# A minibinder on a bdelloid C2 domain, one change at a time

Let's begin with the surface the binder covered: several strands and their neighbouring loops on a C2 domain-containing protein from Bdelloidea. This patch offered basic side chains, exposed backbone and a few hydrophobic footholds to a helical minibinder of 65 residues.

The target: MSHQPETLQVTIVEGRQLKTKDTFGENDAYAEVYLDKDYKQRTKLIKDSNNPTWNETFSFNLKKGQDELKIDVYDDDIVGRDLIGSIKVNLQKHVIGKGRLDLWLNFPVGISRSSNGAIHVIIEHHK

The starting binder: MTEKEKEFYELVEKYPDAFRQVYINYQEEMALGGAPEVTYKQFIDSQVDNDLDNLEEFKEYFKSQ

Computed backbone of the complex, before any changes:
Amino acid sequence: MSHQPETLQVTIVEGRQLKTKDTFGENDAYAEVYLDKDYKQRTKLIKDSNNPTWNETFSFNLKKGQDELKIDVYDDDIVGRDLIGSIKVNLQKHVIGKGRLDLWLNFPVGISRSSNGAIHVIIEHHK
Amino acid sequence: MTEKEKEFYELVEKYPDAFRQVYINYQEEMALGGAPEVTYKQFIDSQVDNDLDNLEEFKEYFKSQ
């Protein structure tokens, strides 16, 4: 029989207090999700909100040696896109063996700078 | 535990008031958007999971104090 590949289901639920593109505007935000930069999946764009709700689920086949999930959140701009922030999740540490991670992941904070926000993410591992 | 993770937690133990203040500021900002509260421990642990891009910023700050 074919080997049963391990899969991840990643739900990008919502973002809160995402950094605005400028002092007066709200973001047009979407998230890209990937294990491998050559195979990225992305949410729909939520216009004019620093607190978007996406509720989108993506499935990935988990290959041997892949132990990091990456989530990049962007503001869609007239000329291109601007990175709001990036999240890396260590799958071996937090997901594999536990089956499920369901939490808010904040973008890096600093002692002298404000937060770029956080996202609510659910990651499920299926053998 | 990685070397960067060890360094980060050592810094948190050395300067608990500063990190508590960072947490308080984060919670106040996130409350404006209606995000649920997280505990201080959850907050600190989440920094480790985010590649610790901020570690050098904290190290530099505390060196200059």
């Amino acid at each position: 029989m074919s080997h049963q590949p391990e899969t991840l289901q990643v739900t990008i639920v919502e973002g809160r207090q995402l950094k605005t593109k400028d002092t007066f505007g709200e973001n047009d935000a979407y998230a890209e999700v990937y294990l491998d930069k050559d195979y990225k999946q992305r949410t729909k764009l939520i216009k004019d909100s620093n607190n978007p709700t996406w509720n989108e689920t993506f499935s990935f086949n988990l290959k041997k040696g892949q132990d990091e999930l990456k989530i990049d959140v962007y503001d869609d701009d007239i000329v291109g896109r601007d990175l709001i922030g990036s999240i890396k999740v260590n799958l071996q540490k937090h997901v594999i063996g536990k089956g499920r991670l369901d939490l808010w992941l904040n973008f890096p904070v600093g002692i002298s700078r404000s937060s770029n926000g956080a996202i609510h993410v659910i990651i499920e591992h299926h053998k | 535990m990685t070397e960067k993770e060890k360094e980060f937690y050592e810094l948190v133990e050395k300067y608990p008031d500063a990190f508590r203040q960072v947490y308080i500021n984060y919670q106040e900002e996130m409350a404006l958007g209606g995000a649920p509260e997280v505990t201080y421990k959850q907050f600190i642990d989440s920094q480790v999971d985010n590649d610790l891009d901020n570690l050098e910023e904290f190290k530099e700050y505390f060196k200059s104090q």

Every structure and binding outcome I describe was computed, and none was measured. Each step made one change to the best binder so far, the parent, and only improvements were carried forward.

## 1. p.Glu57Phe

In the binder's fourth helix, Glu57 touched target Gly110, hydrogen-bonded to the Ile111 backbone and formed a salt bridge with Arg113. Introducing p.Glu57Phe was predicted to lower binding. The variant could not be placed reliably, so I can only suggest that a bulky ring suited this loop poorly.

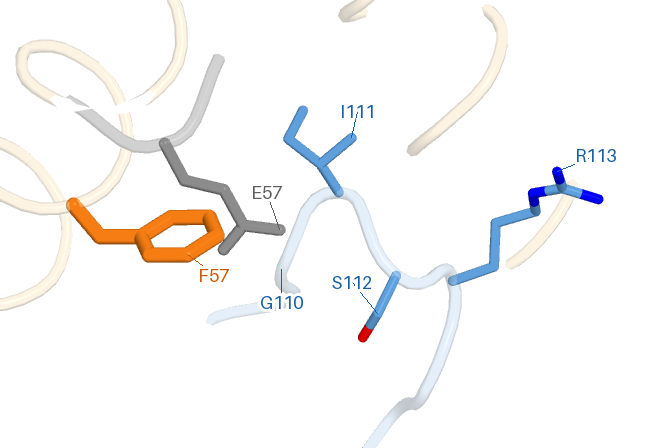
Here is p.Glu57Phe, old side chain gray and new orange, with target Gly110, Ile111 and Arg113 in blue. Dashes in these pictures mark polar contacts in a single prediction; the text follows the consensus of the predictions, so the two can differ.

## 2. p.Asp51Trp

Asp51, in the third helix, rested against target Lys88. The p.Asp51Trp variant underperformed the parent in predicted binding. No dependable pose emerged, but trading a small acid for a large ring beside a lysine was plausibly unfavorable.

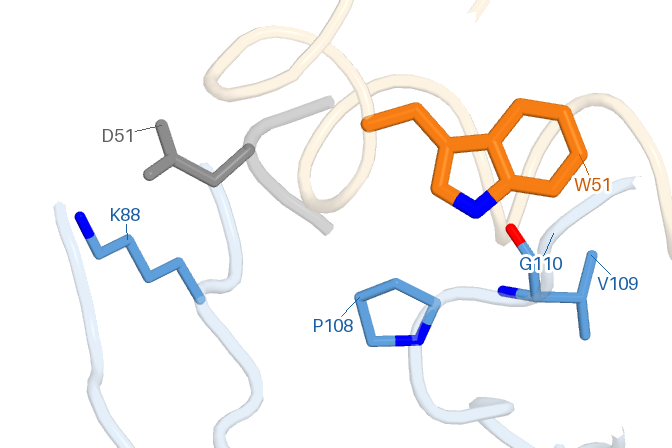
This overlays p.Asp51Trp on the parent's pose, near target Lys88 and Pro108.

## 3. p.Gln47Ser

Gln47, also in the third helix, hydrogen-bonded to target Asn106. With p.Gln47Ser, binding was expected to be comparable. Serine kept that bond while contacts elsewhere reshuffled, suggesting that a short polar group sufficed.

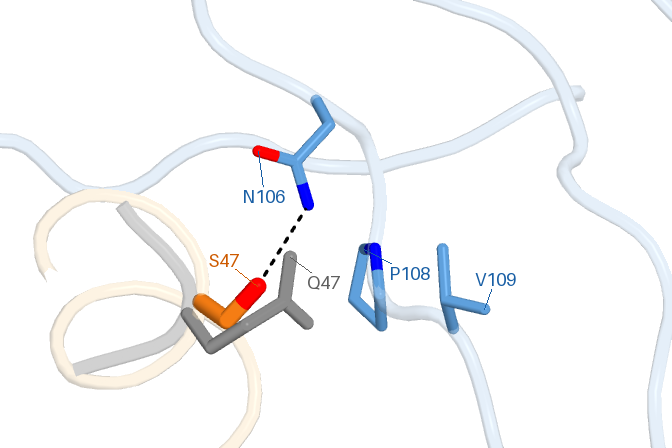
We see p.Gln47Ser with target Asn106, Pro108 and Val109.

## 4. p.Glu57Asp

Back to Glu57, which held the target loop at Gly110, Ile111 and Arg113. The computed outcome of p.Glu57Asp was no real difference in binding. The shorter acid made no lasting contact, so those interactions seemed dispensable, and phenylalanine's problem was probably its bulk or missing charge.

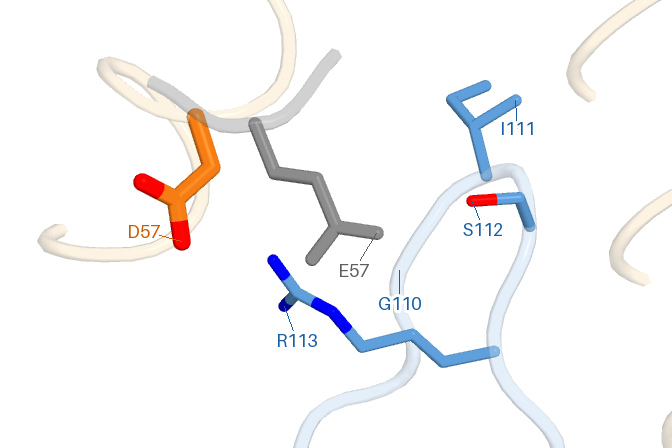
Target Gly110, Ile111 and Arg113 accompany p.Glu57Asp.

## 5. p.Tyr61Thr

Tyr61, in the fourth helix, leaned on target Ile111. Comparing p.Tyr61Thr with the parent, the predicted advantage went to the parent. The pose was uncertain; perhaps threonine was too short to cover the hydrophobic isoleucine.

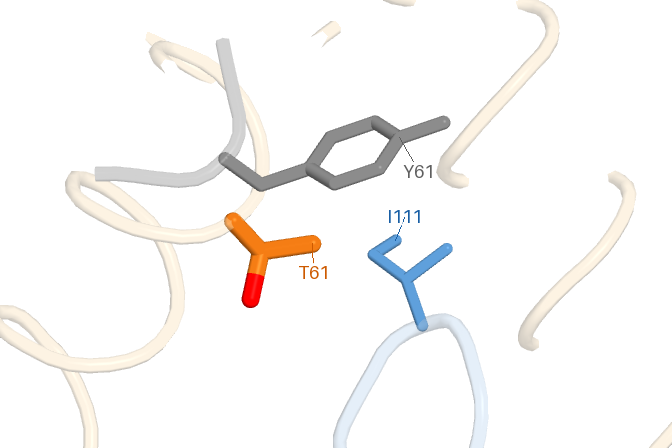
Here is p.Tyr61Thr with target Ile111.

## 6. p.Asp49Asn

On the third helix, Asp49 formed a salt bridge with target Lys93 and a hydrogen bond with His94. Introducing p.Asp49Asn left modelled binding intact. Asparagine instead touched target Leu105 and bonded backbone to backbone with Lys88, which may have offset the lost pairings.

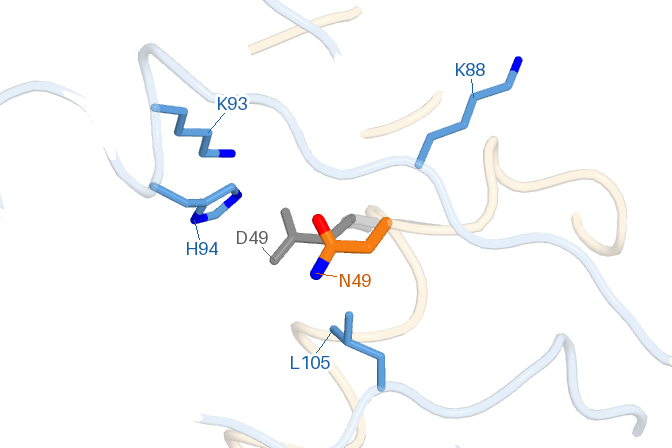
We see p.Asp49Asn with target Lys88, Lys93, His94 and Leu105.

## 7. p.Ala35Asp

Ala35, in the loop after the second helix, nestled against target Arg16. In predicted binding, the p.Ala35Asp variant fell behind the parent. It had no trustworthy pose. An acid beside arginine sounds attractive, but this spot may have required something small and nonpolar.

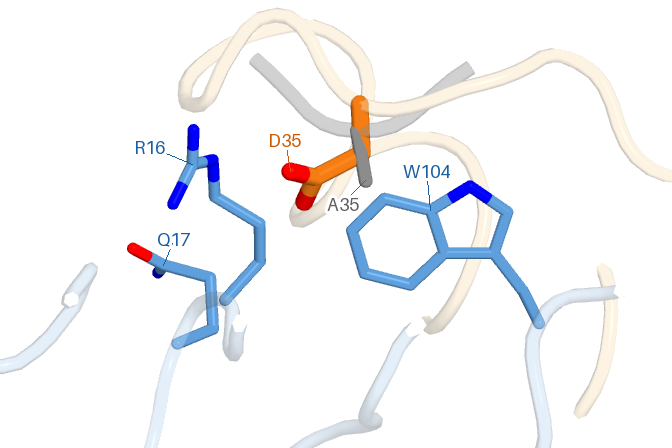
This overlays p.Ala35Asp on the parent's pose, near target Arg16 and Trp104.

## 8. p.Ala18Tyr

Ala18, in the second helix, only grazed target Ile111. With p.Ala18Tyr, binding was expected to be better, and this variant became the parent. Tyrosine hydrogen-bonded to the Ile111 backbone and lay against target Arg113. Binder Val22 switched its packing to Arg113, and binder Asn25 bonded to that arginine's backbone. The longer side chain apparently bridged a gap to the loop.

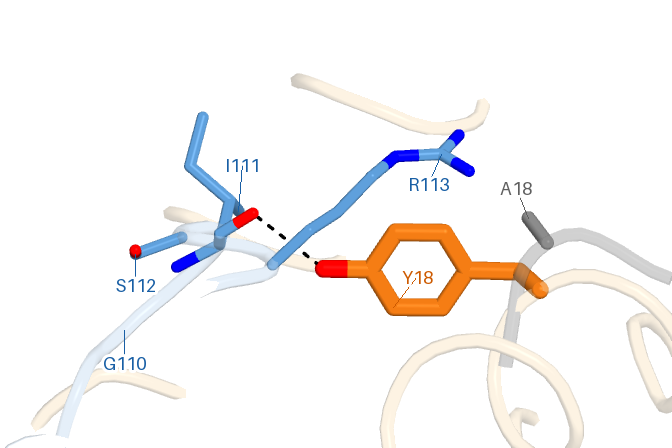
Target Ile111 and Arg113 accompany p.Ala18Tyr.

## 9. p.Asn50Tyr

Asn50, in the third helix, touched target Ile87 and hydrogen-bonded to the Lys88 backbone. The predicted outcome of p.Asn50Tyr was a loss of binding. Tyrosine reached target Val89, His94 and Leu105, but the binder's second helix lost contacts, including the Asn25 bond. Accommodating the ring may have unsettled that helix's fit.

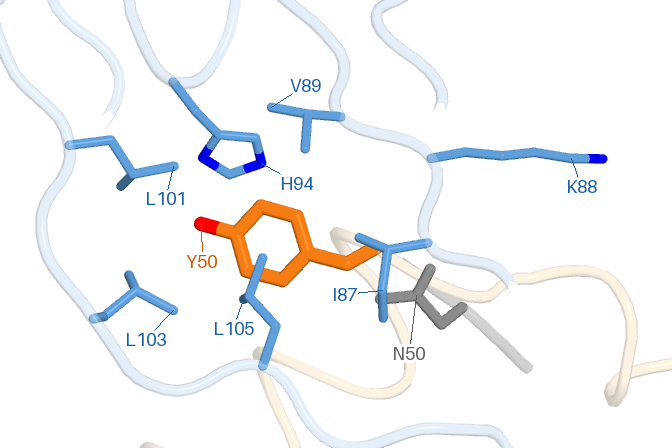
Here is p.Asn50Tyr with target Lys88, Val89, His94 and Leu105.

## 10. p.Met30Gln

From the second helix, Met30 tucked among target Arg16, Gln17, Trp104, Gly117 and Ala118. Between p.Met30Gln and the parent, computed binding favored the parent. Glutamine touched Trp104 and bonded to its backbone, but the binder shifted, losing contacts with target Arg113 and Asn106. Methionine's flexible, nonpolar chain had probably anchored the pose.

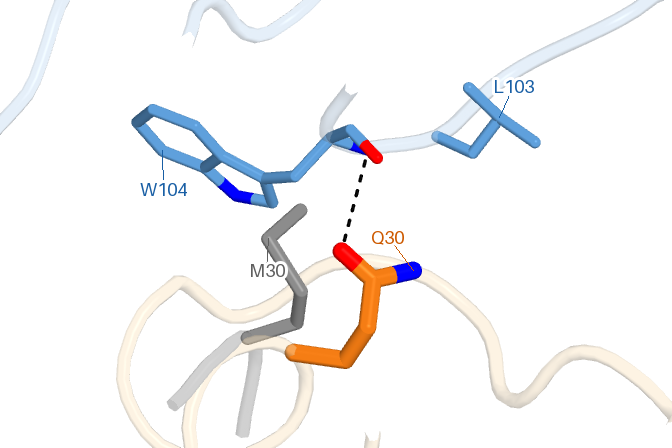
For p.Met30Gln, the parent is laid onto the new pose by target Leu103 and Trp104.

## 11. p.Glu29Asp

Next door, Glu29 hydrogen-bonded to target Gln17, touched Ser115 and paired with Lys19. Introducing p.Glu29Asp raised predicted binding, and the change was kept. Aspartate preserved those contacts, adding a hydrogen bond to Ser115 and one from its own backbone to Gln17. The shorter acid seemed to fit this polar niche more closely.

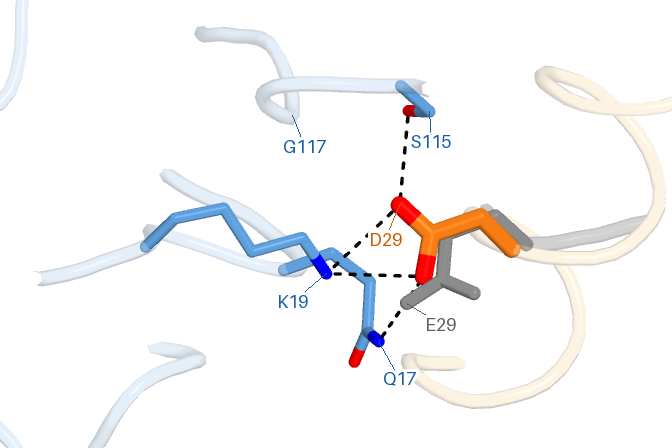
We see p.Glu29Asp with target Gln17, Lys19 and Ser115.

## 12. p.Tyr18Gln

Tyr18, you'll recall, engaged target Arg113 and the Ile111 backbone. The p.Tyr18Gln variant's modelled binding fell far below the parent's. Glutamine found no stable partner, and binder Asn25 and Asp29 each lost a hydrogen bond. Length and polarity apparently could not replace the rigid ring.

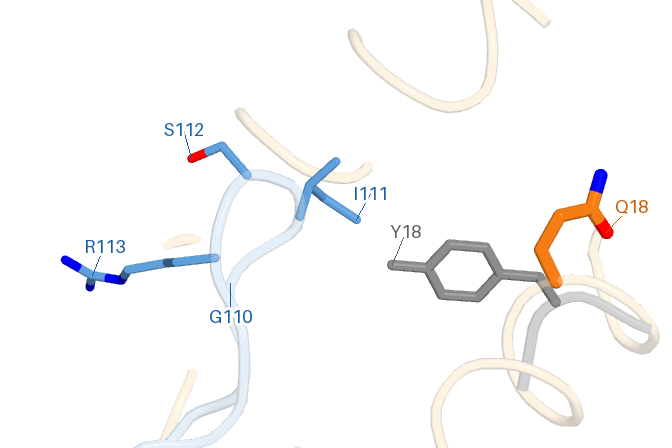
Target Ile111 and Arg113 accompany p.Tyr18Gln.

## 13. p.Asp53Gln

In the loop after the third helix, Asp53 formed a salt bridge with target Lys88. With p.Asp53Gln, binding was expected to be poorer. Glutamine met target Pro108 instead, while binder Asp51 came near target Glu68. A lost attraction and a new repulsion may both have contributed.

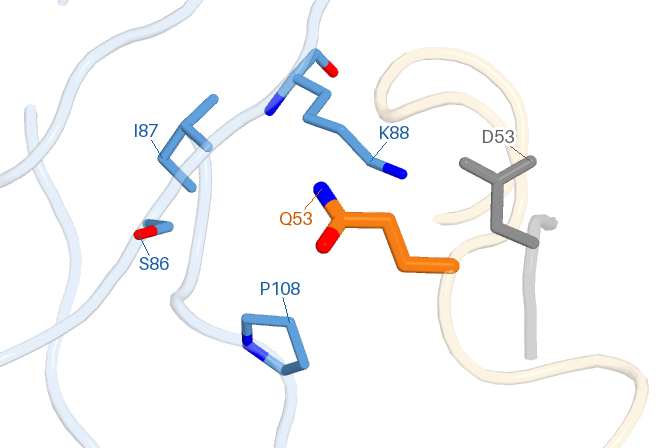
For p.Asp53Gln, the parent is laid onto the new pose by target Lys88 and Pro108.

## 14. p.Asp49Gly

Asp49 still engaged target Lys93 and His94. The computed outcome of p.Asp49Gly was a large loss of binding. Glycine merely brushed target Lys88. Since asparagine had been tolerated, charge alone was an unlikely explanation; removing the side chain probably sacrificed packing and loosened the helix.

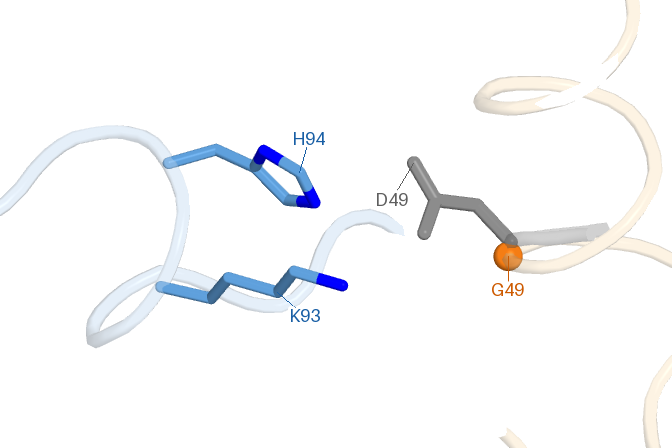
Here is p.Asp49Gly with target Lys93 and His94.

## 15. p.Pro36Asp

Pro36, in a binder loop, sat against target Trp104. Against p.Pro36Asp, the parent held a large predicted advantage. The variant's placement was unreliable, but aspartate presumably lacked both the stiffness and the nonpolar face that suited proline to tryptophan.

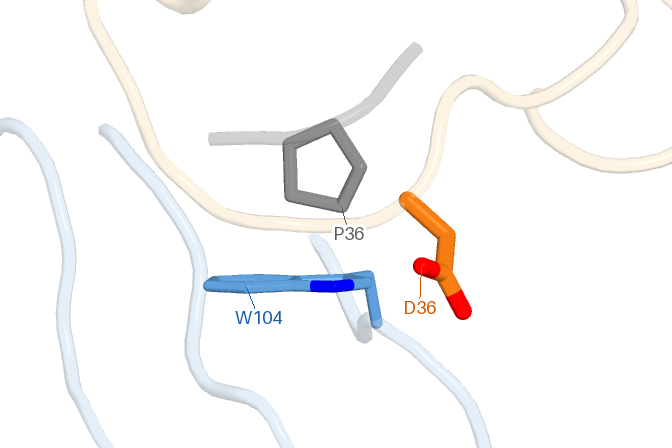
This overlays p.Pro36Asp on the parent's pose, near target Trp104.

## 16. p.Tyr26Phe

Tyr26, in the second helix, covered target Asn106 and Ala118. Introducing p.Tyr26Phe left predicted binding about the same. Phenylalanine kept both contacts, suggesting that the hydroxyl contributed little.

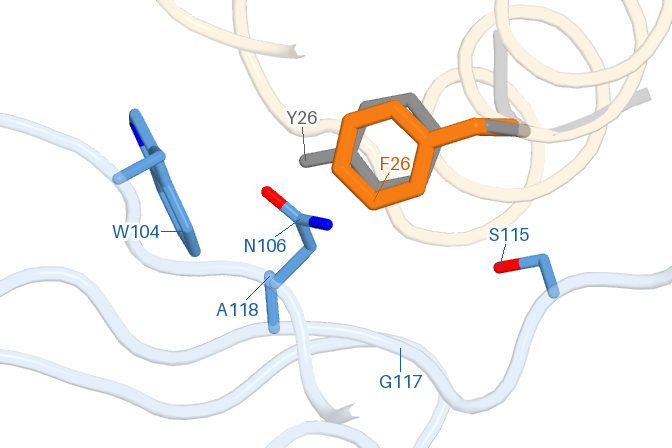
We see p.Tyr26Phe with target Asn106 and Ala118.

## 17. p.Phe43Tyr

Phe43 met target Asn106 from the third helix. The p.Phe43Tyr variant outperformed the parent in computed binding and replaced it. Tyrosine touched the same residue, so the contacts did not explain the gain.

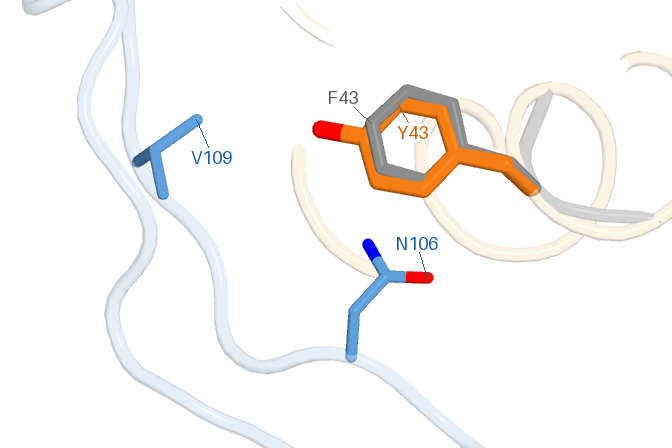
Target Asn106 and Val109 accompany p.Phe43Tyr.

## 18. p.Glu57Tyr

In this parent, Glu57 simply rested on target Ile111. With p.Glu57Tyr, binding was expected to be weaker. Tyrosine scarcely reached Ile111, and binder Tyr61 lost its hydrogen bond to target Arg113. Again, an aromatic ring seemed less suitable than an acid near this arginine-bearing loop.

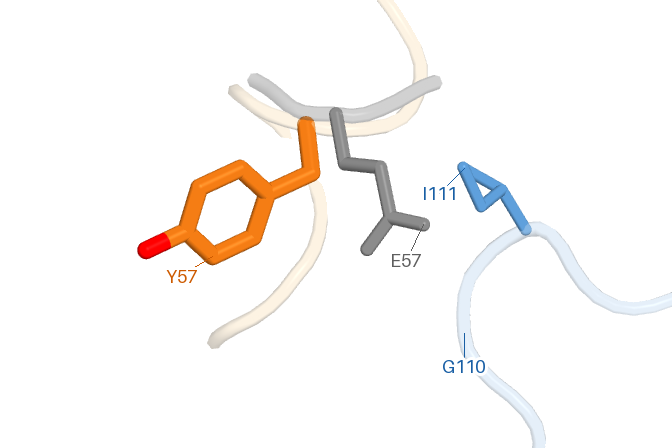
Here is p.Glu57Tyr with target Gly110 and Ile111.

## 19. p.Asn50Gln

Asn50 now had only its hydrogen bond to the target's Lys88 backbone. The predicted outcome of p.Asn50Gln was a gain in binding, and the change was kept. Glutamine retained the bond and settled against target Ile87 and Pro108. Its extra methylene likely supplied reach without tyrosine's bulk.

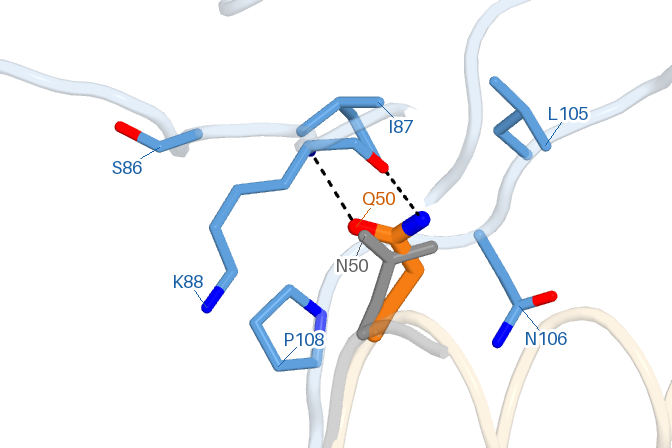
We see p.Asn50Gln with target Ile87, Lys88 and Pro108.

## What this target wants from a binder

The best design carried p.Ala18Tyr, p.Glu29Asp, p.Phe43Tyr and p.Asn50Gln. Its predicted binding ranked far above the start's, and its interface was modelled with confidence.

Its sequence: MTEKEKEFYELVEKYPDYFRQVYINYQEDMALGGAPEVTYKQYIDSQVDQDLDNLEEFKEYFKSQ

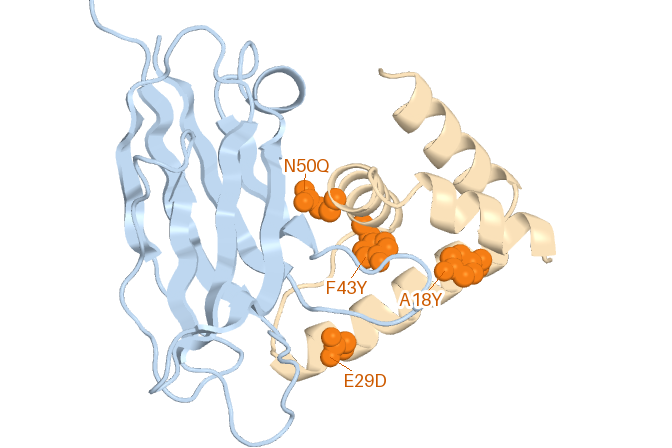
The whole complex shows the target in pale blue, the binder in pale orange and the changed side chains as orange spheres.

So what should you take home? On the binder's second helix, the predictions favored Tyr18 against target Ile111 and Arg113, a short acid at 29 beside target Lys19, and nonpolar Met30 by target Trp104. Either ring tested served at 26. In the following loop, they favored small, nonpolar Ala35 and Pro36 over target Arg16 and Trp104.

Further along the binder, they favored tyrosine at 43, aspartate or asparagine at 49, and glutamine at 50 to reach the target's strand. An acid at 53 suited target Lys88, and Tyr61 covered target Ile111.

Finally, the predictions argued against aromatic rings at binder positions 50, 51 and 57, aspartate at 35 and 36, glycine at 49, threonine at 61, and glutamine at 18, 30 and 53.